An arginine held in a loop, with helices on either side, is the most distinctive residue of this site: it offers a strong positive charge at the edge of a surface rich in phenylalanine. It belongs to a hemerythrin family protein from a Methylocystaceae bacterium, and the sequence below may be one domain of it.

Target sequence: MNLPKPSAQYPELAIWTMDATHAKAFQLIDNINQSNNKDLLLMVEVFVDHTKEHFEQERLVMLETDFPAYREHETEHARLLGDIIQFQSALKRGRVNFARQFFKNALPEILENHIRQVDSALAAHIKKVNGSKPIAL

The binder is a 69-residue minibinder, a small protein of three helices.

Starting design: DEEEEDRELFERLIEEAREFYERLKARGGSDDDLDDVREMMSFFRNHADSPDNFRPFRRFFPRFMDPLR

The predicted pose of the binder on its target:
């Protein structure tokens, strides 16, 4: 389910960008899980590209705001992306059921935990820094 | 202790995967199904050094196995 876009222009825009990007990630997972096998590889590729872009945008924000847990956050990004790419590779080798079970029964919880545990700390830090001025993303 | 619980879950899943593979093979499971289980076993081995990363996968193995039963 997509979150509505914010209607105001102030420091919360960086946080709304994160919320919108997260909502798109879950929509793309739903698209994967409802796709036929002909479209599966393309849908997974779209999700991988979105995830790479999303993590890069968060990396830039962490650098712009001097986020104290930068290394830990990037380590979690690398681990998660590595898992996703491993299942993409298995799909390319013909392991359709193996890949589908990951996107259906593991990845939603993995993303939810990442947002709750890791991105929440970044969002709190952005709000702290933005208390004095807005941050462009 | 969540880390100890995650390690115990991981070890149970590895053991269940090995047992399931052998039962599937013994009853004449297809090469595609055996390859699917082998991919799962390889995935678990790749995470052997990071047991705290397995909690999100606790539902993965039973759900993956149901269609193969």

The loop arginine is R95. Near it on the target lie a second arginine, R93, and a greasy patch built from F87, F98, F102, A106 and I110. Polar and acidic residues surround that patch: E76, D83, Q86, Q101, N105, E109 and N113. The starting binder met the arginines with acids on its helix 2 (D32, D35, D36 and E39) and the greasy patch largely with phenylalanines F57, F60 and F64 on helix 3. Every structure and outcome described here is a model's prediction, not a laboratory result. Mutations were tried in rounds, each on the incumbent, the best design so far.

The first round made D32Q/F43K/F57I/R59Y. In the starting design, binder D32 held the target's R95 through a salt bridge and a backbone hydrogen bond. F43 lay against D83, Q86 and F87, F57 covered F102, A106 and I110, and R59 made only slight contact with E109. Together the four mutations were predicted to impair binding, and the starting design remained the incumbent. The model could not place the variant reliably, so there are no new contacts to read. Weaker greasy contact at positions 43 and 57 may have contributed, but no single change can be blamed.

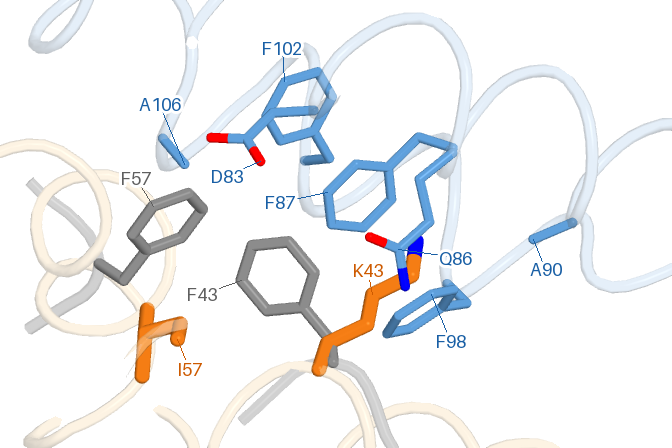
F43K and F57I laid onto the earlier design's pose, with the old side chains in gray, the new ones in orange and target residues including D83, F87, F102 and A106 in blue. Only one of the repeated predictions is pictured each time, with dashes for its possible hydrogen bonds; the description keeps to bonds found in a majority of the models.

Next came E39V alone, in the middle of helix 2. E39 had formed a salt bridge with the target's R93 and packed against R95 and F98. The mutation was predicted to improve binding, and E39V was carried forward. V39 now lay against Q86, F87 and F98, and the whole pose shifted: D33 paired with R95 and D36 with R93, while D32 kept only packing against R95. Valine probably suits the phenylalanines better than a charged side chain does, with nearby acids still serving the arginines.

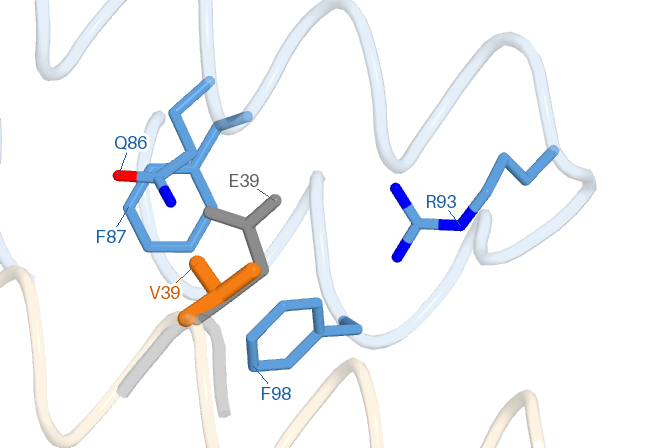
E39V with the old binder laid onto the new pose, beside target residues Q86, F87, R93 and F98.

The following round paired D32Q with H47V, both on helix 2. In the incumbent, D32 packed against R95, while H47 packed against R79 and hydrogen-bonded to D83. Binding was predicted to stay about the same, so the incumbent stood. Q32 hydrogen-bonded to R93, including its backbone, and still packed on R95; V47 had no lasting contact with the target. Glutamine's polar side chain may have made up for what valine, which cannot hydrogen-bond through its side chain, gave away.

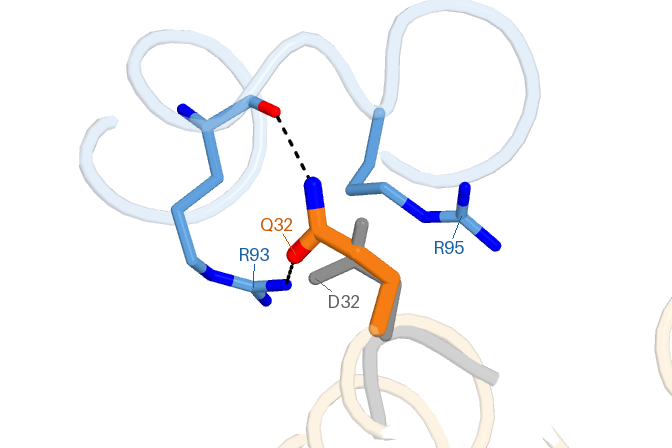
D32Q beside the target's R93 and R95.

D36I/F60T was then tried. D36 formed salt bridges with both R93 and R95 and also touched F98; F60, on helix 3, packed against Q101 and N105. This pair was predicted to impair binding severely, and it was dropped. No reliable pose emerged. Isoleucine cannot pair with an arginine's charge, which is a likely part of the problem, but the loss of the aromatic ring at position 60 came with it.

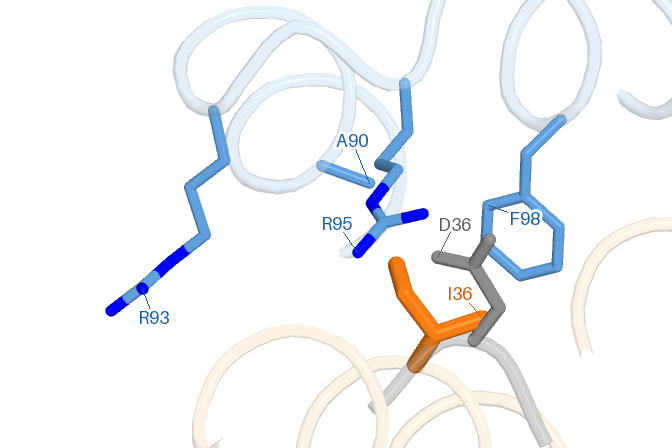
D36I near target residues A90, R93, R95 and F98.

Position 60 changed again in F43L/F60M. At that point F43 touched D83 and I110, and F60 still sat on Q101 and N105. The model predicted improved binding, and both mutations joined the incumbent. M60 reached F87, F98, Q101 and F102, and L43 packed on D83 and F87. Both new side chains are greasy and flexible, which may have helped them settle on the phenylalanines, though the two effects cannot be separated.

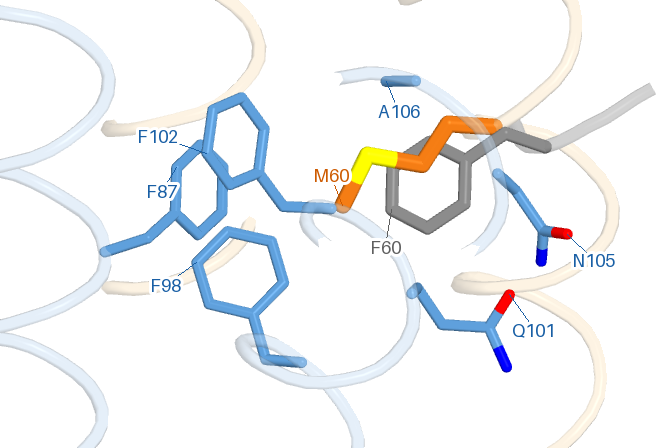
F60M among target residues F87, F98, Q101, F102, N105 and A106.

Four mutations formed the next round: N46R/D52S/P56I/M60F, the last restoring the original phenylalanine. N46 had barely met R79. D52, in the loop before helix 3, made a backbone hydrogen bond to N113 and also bonded to Q117. P56 packed on A106, E109 and I110, and M60 on the residues just described. The set was predicted to improve binding and became the incumbent. R46 gained a salt bridge with D83, a hydrogen bond to Q86 and a backbone hydrogen bond to R79. I56 kept P56's contacts, S52 touched its neighbors only lightly, and F60 moved to N105 and A106. The clearest new chemistry was a positive arginine facing an acid, but the gain belongs to the set.

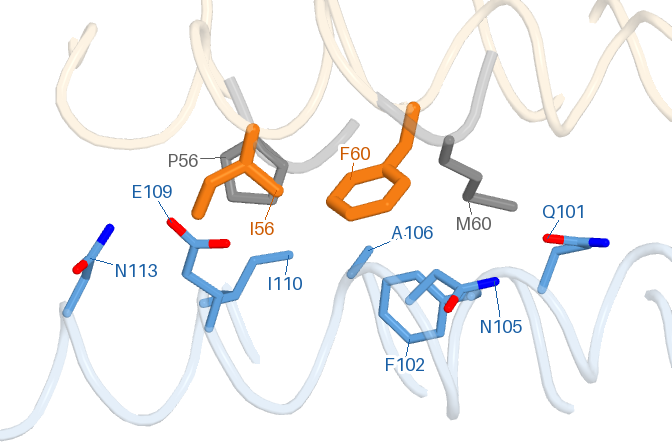
M60F and P56I near target residues Q101, F102, N105, A106, E109, I110 and N113.

N53K was tested by itself in the same loop. N53 had packed on I110 and hydrogen-bonded to N113. Binding was predicted to be essentially unchanged, and N53 was retained. K53 instead formed a salt bridge with E76. Lysine's charge suits that acid, but the new pairing seems only to have replaced the contacts it cost.

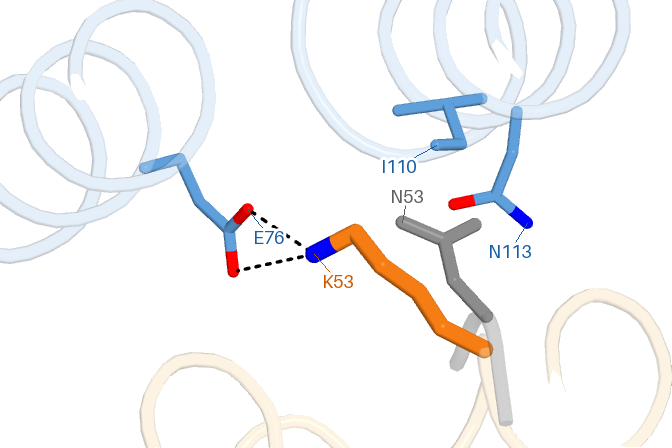
N53K beside the target's E76, I110 and N113.

H47N, also a single mutation, replaced a histidine that packed on R79 and D83 and hydrogen-bonded to D83. No real change in binding was predicted, so H47 stayed. N47 still packed on R79 and kept the hydrogen bond to D83. Asparagine is smaller but polar, which probably explains why so little was lost.

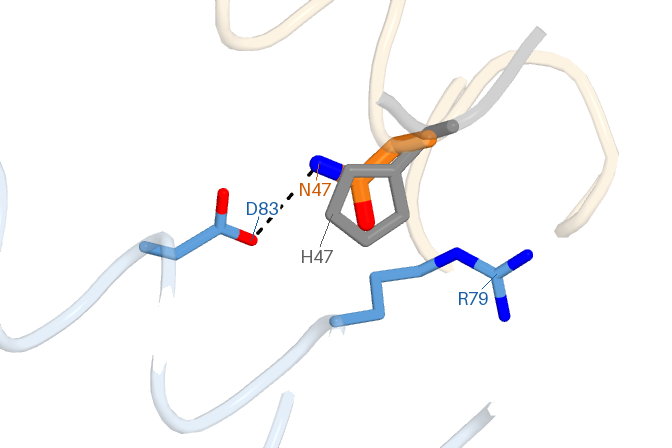
H47N beside the target's R79 and D83.

N53K returned in the next round together with R63Q. N53 had the same contacts as before, and R63, on helix 3, only brushed Q101 and N105. The pair was predicted to bind about as well as the incumbent and was not adopted. K53 again paired with E76 and also packed on N113, while Q63 packed on N105. Small gains and losses seem to have balanced, including the loss of I56's packing on A106.

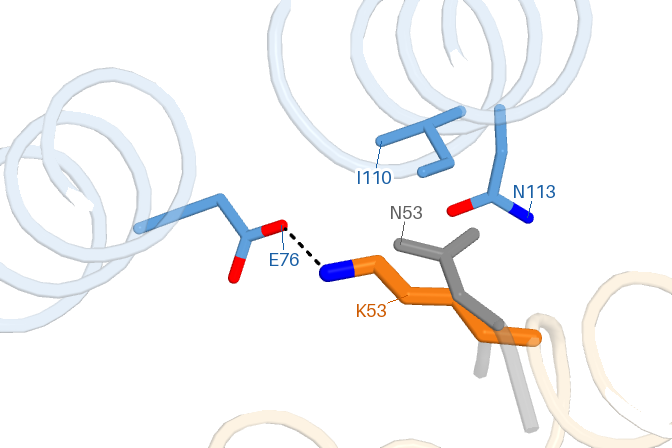
N53K from the pair N53K/R63Q, beside the target's E76, I110 and N113.

Position 47 was then changed to a larger aromatic residue, H47Y, with nothing else altered. The incumbent's H47 still touched R79 and D83. The prediction was a severe impairment of binding, and the mutation was rejected. Yet Y47 kept the same contacts, including the hydrogen bond to D83, and only minor ones vanished elsewhere. The contacts do not explain so large a drop.

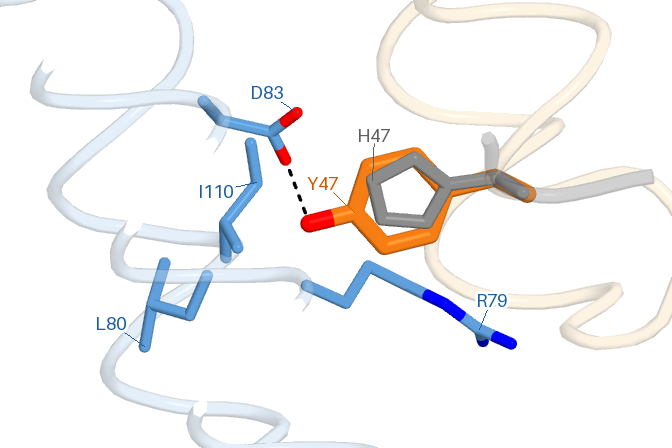
H47Y near target residues R79, L80, D83 and I110.

R38E/H47N came next. R38 had no lasting contact with the target, and H47 was as before. Predicted binding held level, and the incumbent did not change. E38 remained without a contact, while N47 again packed on R79 and hydrogen-bonded to D83. The result agrees with H47N alone: a small polar residue appears to be tolerated here.

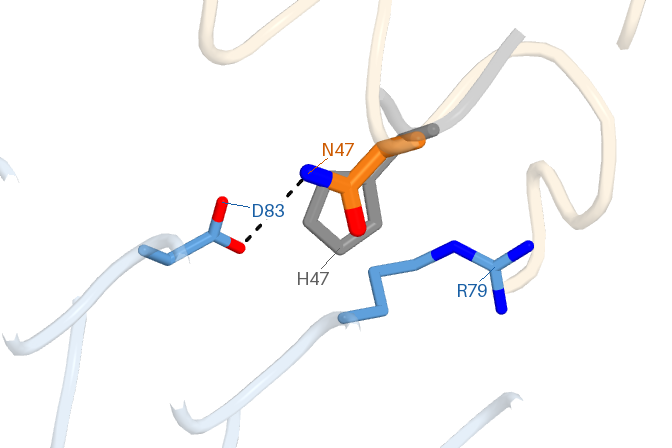
H47N from the pair R38E/H47N, beside the target's R79 and D83.

E8A/R63Q combined a helix 1 position that did not touch the target with R63, which brushed Q101 and N105. This pair was predicted to improve binding and was carried forward. Neither position gained a direct contact. Elsewhere, F64 added packing on F87 and A106, and S50 on R79, while L43 lost F87 and I56 lost A106. These shifts do not clearly account for the gain, and R63Q had made no evident difference when paired with N53K.

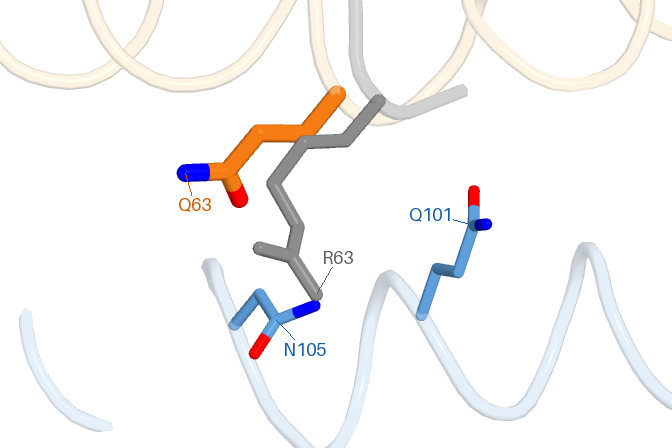
R63Q beside the target's Q101 and N105.

The next round made H47N/S52G/F64I. H47 kept its usual contacts, S52 made a backbone hydrogen bond to N113, and F64 covered F87, F98, Q101, F102 and A106. The three together were predicted to improve binding and became the incumbent. N47 kept its hydrogen bond to D83, G52 only grazed N113, and I64 packed on F98 and Q101. Meanwhile L43 regained F87, and I56 regained A106. A smaller greasy side chain at 64 may have left its neighbors more room, but that is tentative, and H47N alone had shown no gain.

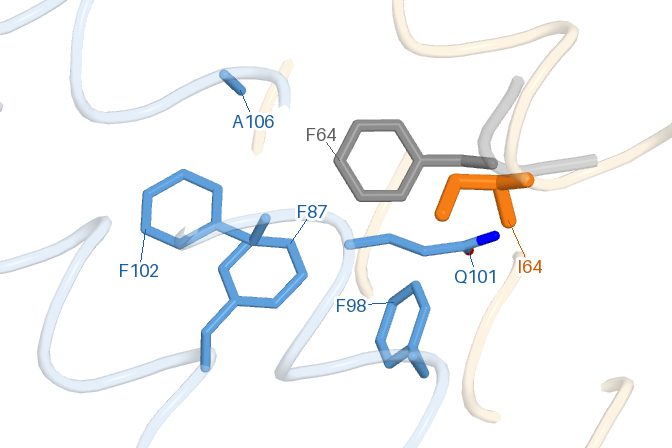
F64I among target residues F87, F98, Q101, F102 and A106.

E15R/G52S/N53K followed. E15, on helix 1, touched nothing on the target, G52 barely met N113, and N53 hydrogen-bonded to N113. Binding was predicted to be much the same, and the incumbent remained. S52 now hydrogen-bonded to N113, K53 paired with E76, and R15 made no contact. The added polar contacts were probably offset by packing lost on R79 and A106.

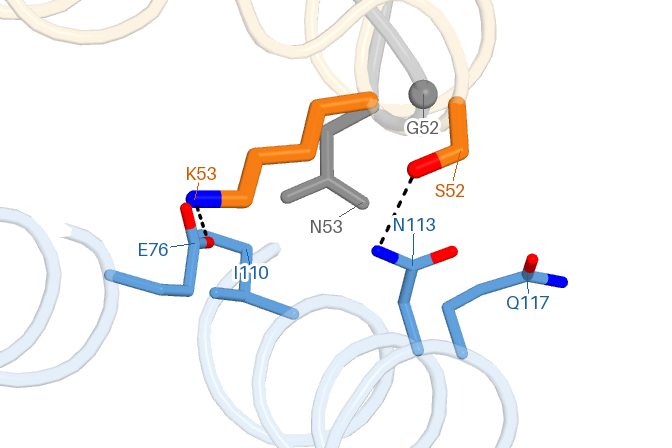
N53K and G52S near target residues E76, I110, N113 and Q117.

D36H/G52S/D66E brought the helix 2 acid back into play. D36 formed a salt bridge with R95 and packed on F98, G52 still barely met N113, and D66 had no contact. The trio was predicted to impair binding severely and was discarded. H36 packed on R95 and F98 without a salt bridge, and D33 also lost its salt bridge with R95. S52 touched N113 and Q117 lightly, and E66 touched nothing. Histidine lacks the negative charge that suits R95, a likely contributor, although three mutations came together.

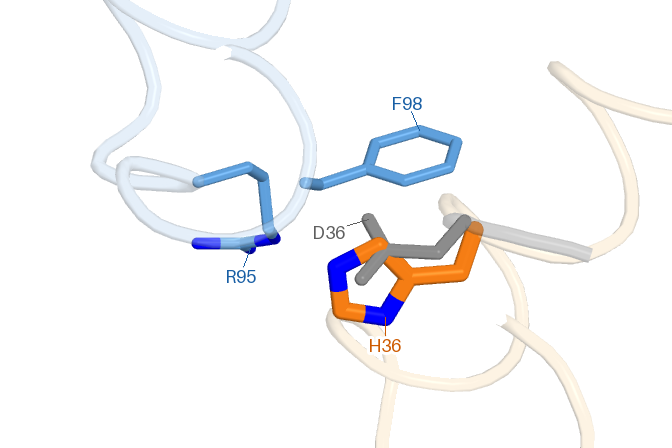
D36H beside the target's R95 and F98.

G52S was next paired with P67M, near the end of helix 3. G52 had its slight contact with N113, and P67 had none. No meaningful change in binding was predicted, and neither mutation was kept. S52 hydrogen-bonded to Q117, and M67 packed on N97 and F98. Extra contacts at the edge of the site evidently did not count for much in the prediction.

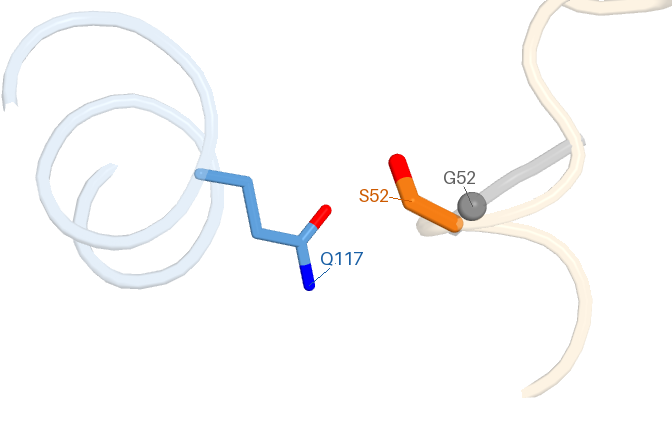
G52S beside the target's Q117.

V39R/S42N altered the middle of helix 2. V39 packed on Q86, F87 and F98, and S42 hydrogen-bonded to Q86. The pair was predicted to impair binding, and the incumbent was kept. R39 gained hydrogen bonds to Q86 and S89 but lost F87 and sat close to R93, while N42 barely touched Q86. Two positive charges near each other repel, which probably outweighed the new hydrogen bonds.

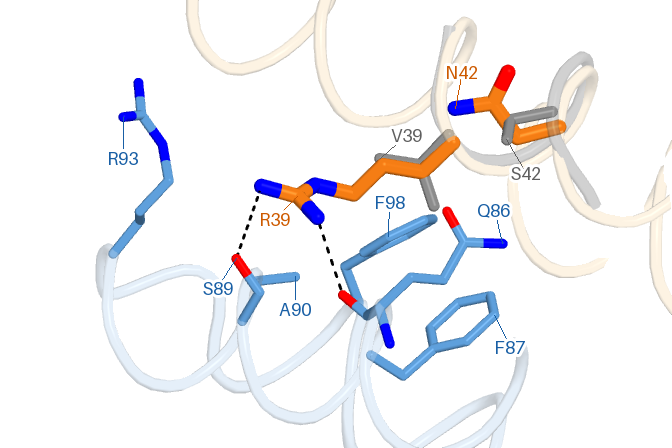
V39R and S42N near target residues Q86, F87, S89, A90, R93 and F98.

G52S/N53K was then tried without any helix 1 mutation. As before, G52 grazed N113 and N53 hydrogen-bonded to it. Predicted binding was again about the same, and the pair was not adopted. S52 hydrogen-bonded to N113 and packed on Q117, and K53 formed its salt bridge with E76. Contacts that N47 and S50 had made with R79 disappeared, a likely counterweight.

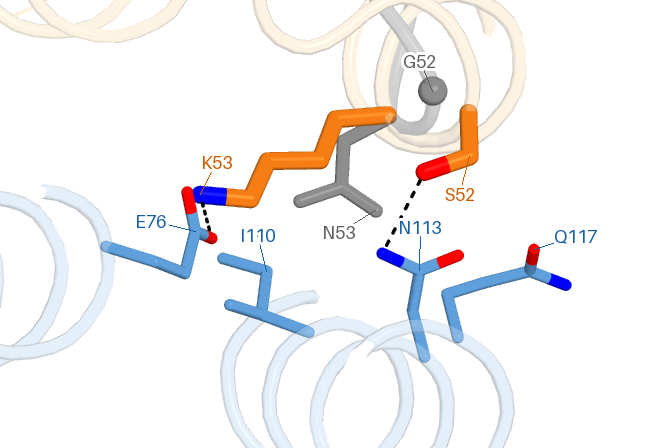
N53K and G52S, without E15R, near target residues E76, I110, N113 and Q117.

The last round made D36E/F60L. D36 paired with R95 and touched F98, while F60 packed on F87, Q101, F102 and A106. These mutations were predicted to impair binding, and the incumbent was retained. E36 kept the salt bridge with R95, but L60 packed only on Q101, and D33 lost its pairing with R95. Leucine has no aromatic ring to cover the phenylalanines, a plausible cause, though the longer acid at 36 cannot be cleared.

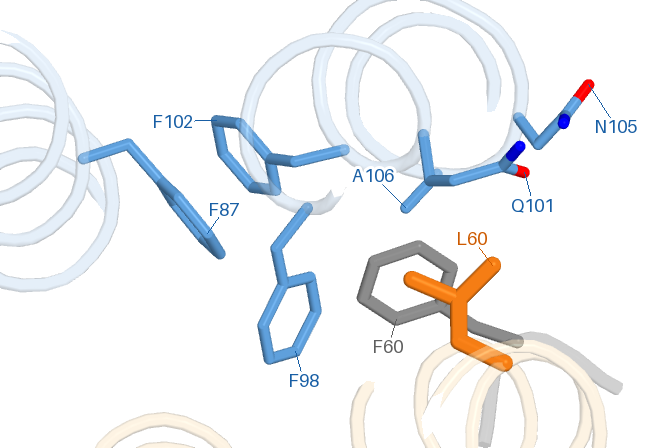
F60L among target residues F87, F98, Q101, F102, N105 and A106.

The overall best was therefore the design that took on H47N/S52G/F64I, built on the mutations kept before it. Its predicted binding was far better than the starting design's.

Final design: DEEEEDRALFERLIEEAREFYERLKARGGSDDDLDDVRVMMSLFRRNADSPGNFRIFRRFFPQIMDPLR

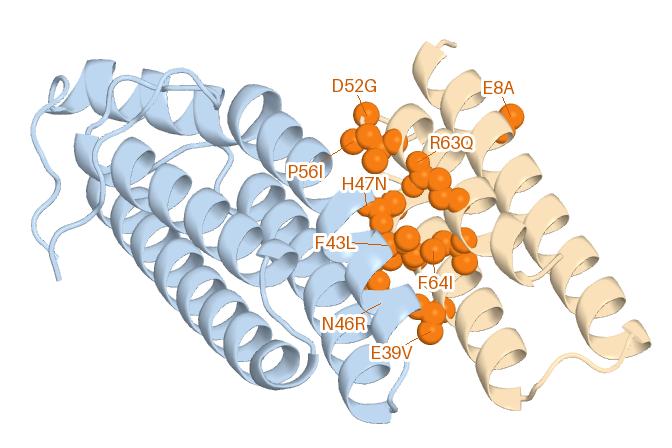
The whole final complex, with the target in pale blue, the binder in pale orange and the side chains that differ from the start shown as orange spheres.

For this target, the predictions favor acids on helix 2 facing R95, above all an aspartate at position 36, with D32 and D33 in support. Isoleucine and histidine at 36 both came with severe predicted losses, and glutamate with a smaller one, always alongside other mutations. Position 32 looks more forgiving, since glutamine there cost little in one pairing.

Between the arginines and the phenylalanines, position 39 calls for a small greasy side chain. Valine's benefit was seen on its own, and arginine there sat too near R93. Greasy residues also suit positions 43, 56, 60 and 64, which cover F87, F98, F102, A106 and I110. Leucine at 43, and isoleucine at 56 and 64, belong to the best design, but each arrived with other changes. At 60, phenylalanine and methionine both appeared in improved designs, whereas threonine and leucine appeared in weakened ones.

Around the acids, arginine at 46 is a sensible partner for D83, though its own share of the gain is unproven. Position 47 accepts histidine or asparagine, but tyrosine is best avoided, for reasons the contacts do not reveal. In the loop, lysine at 53 can reach E76, yet it never brought a predicted gain, and serine in place of glycine at 52 brought none either. The broader lesson is that a new contact is worth having only if it does not cost the acids at R95 or the greasy cover over the phenylalanines.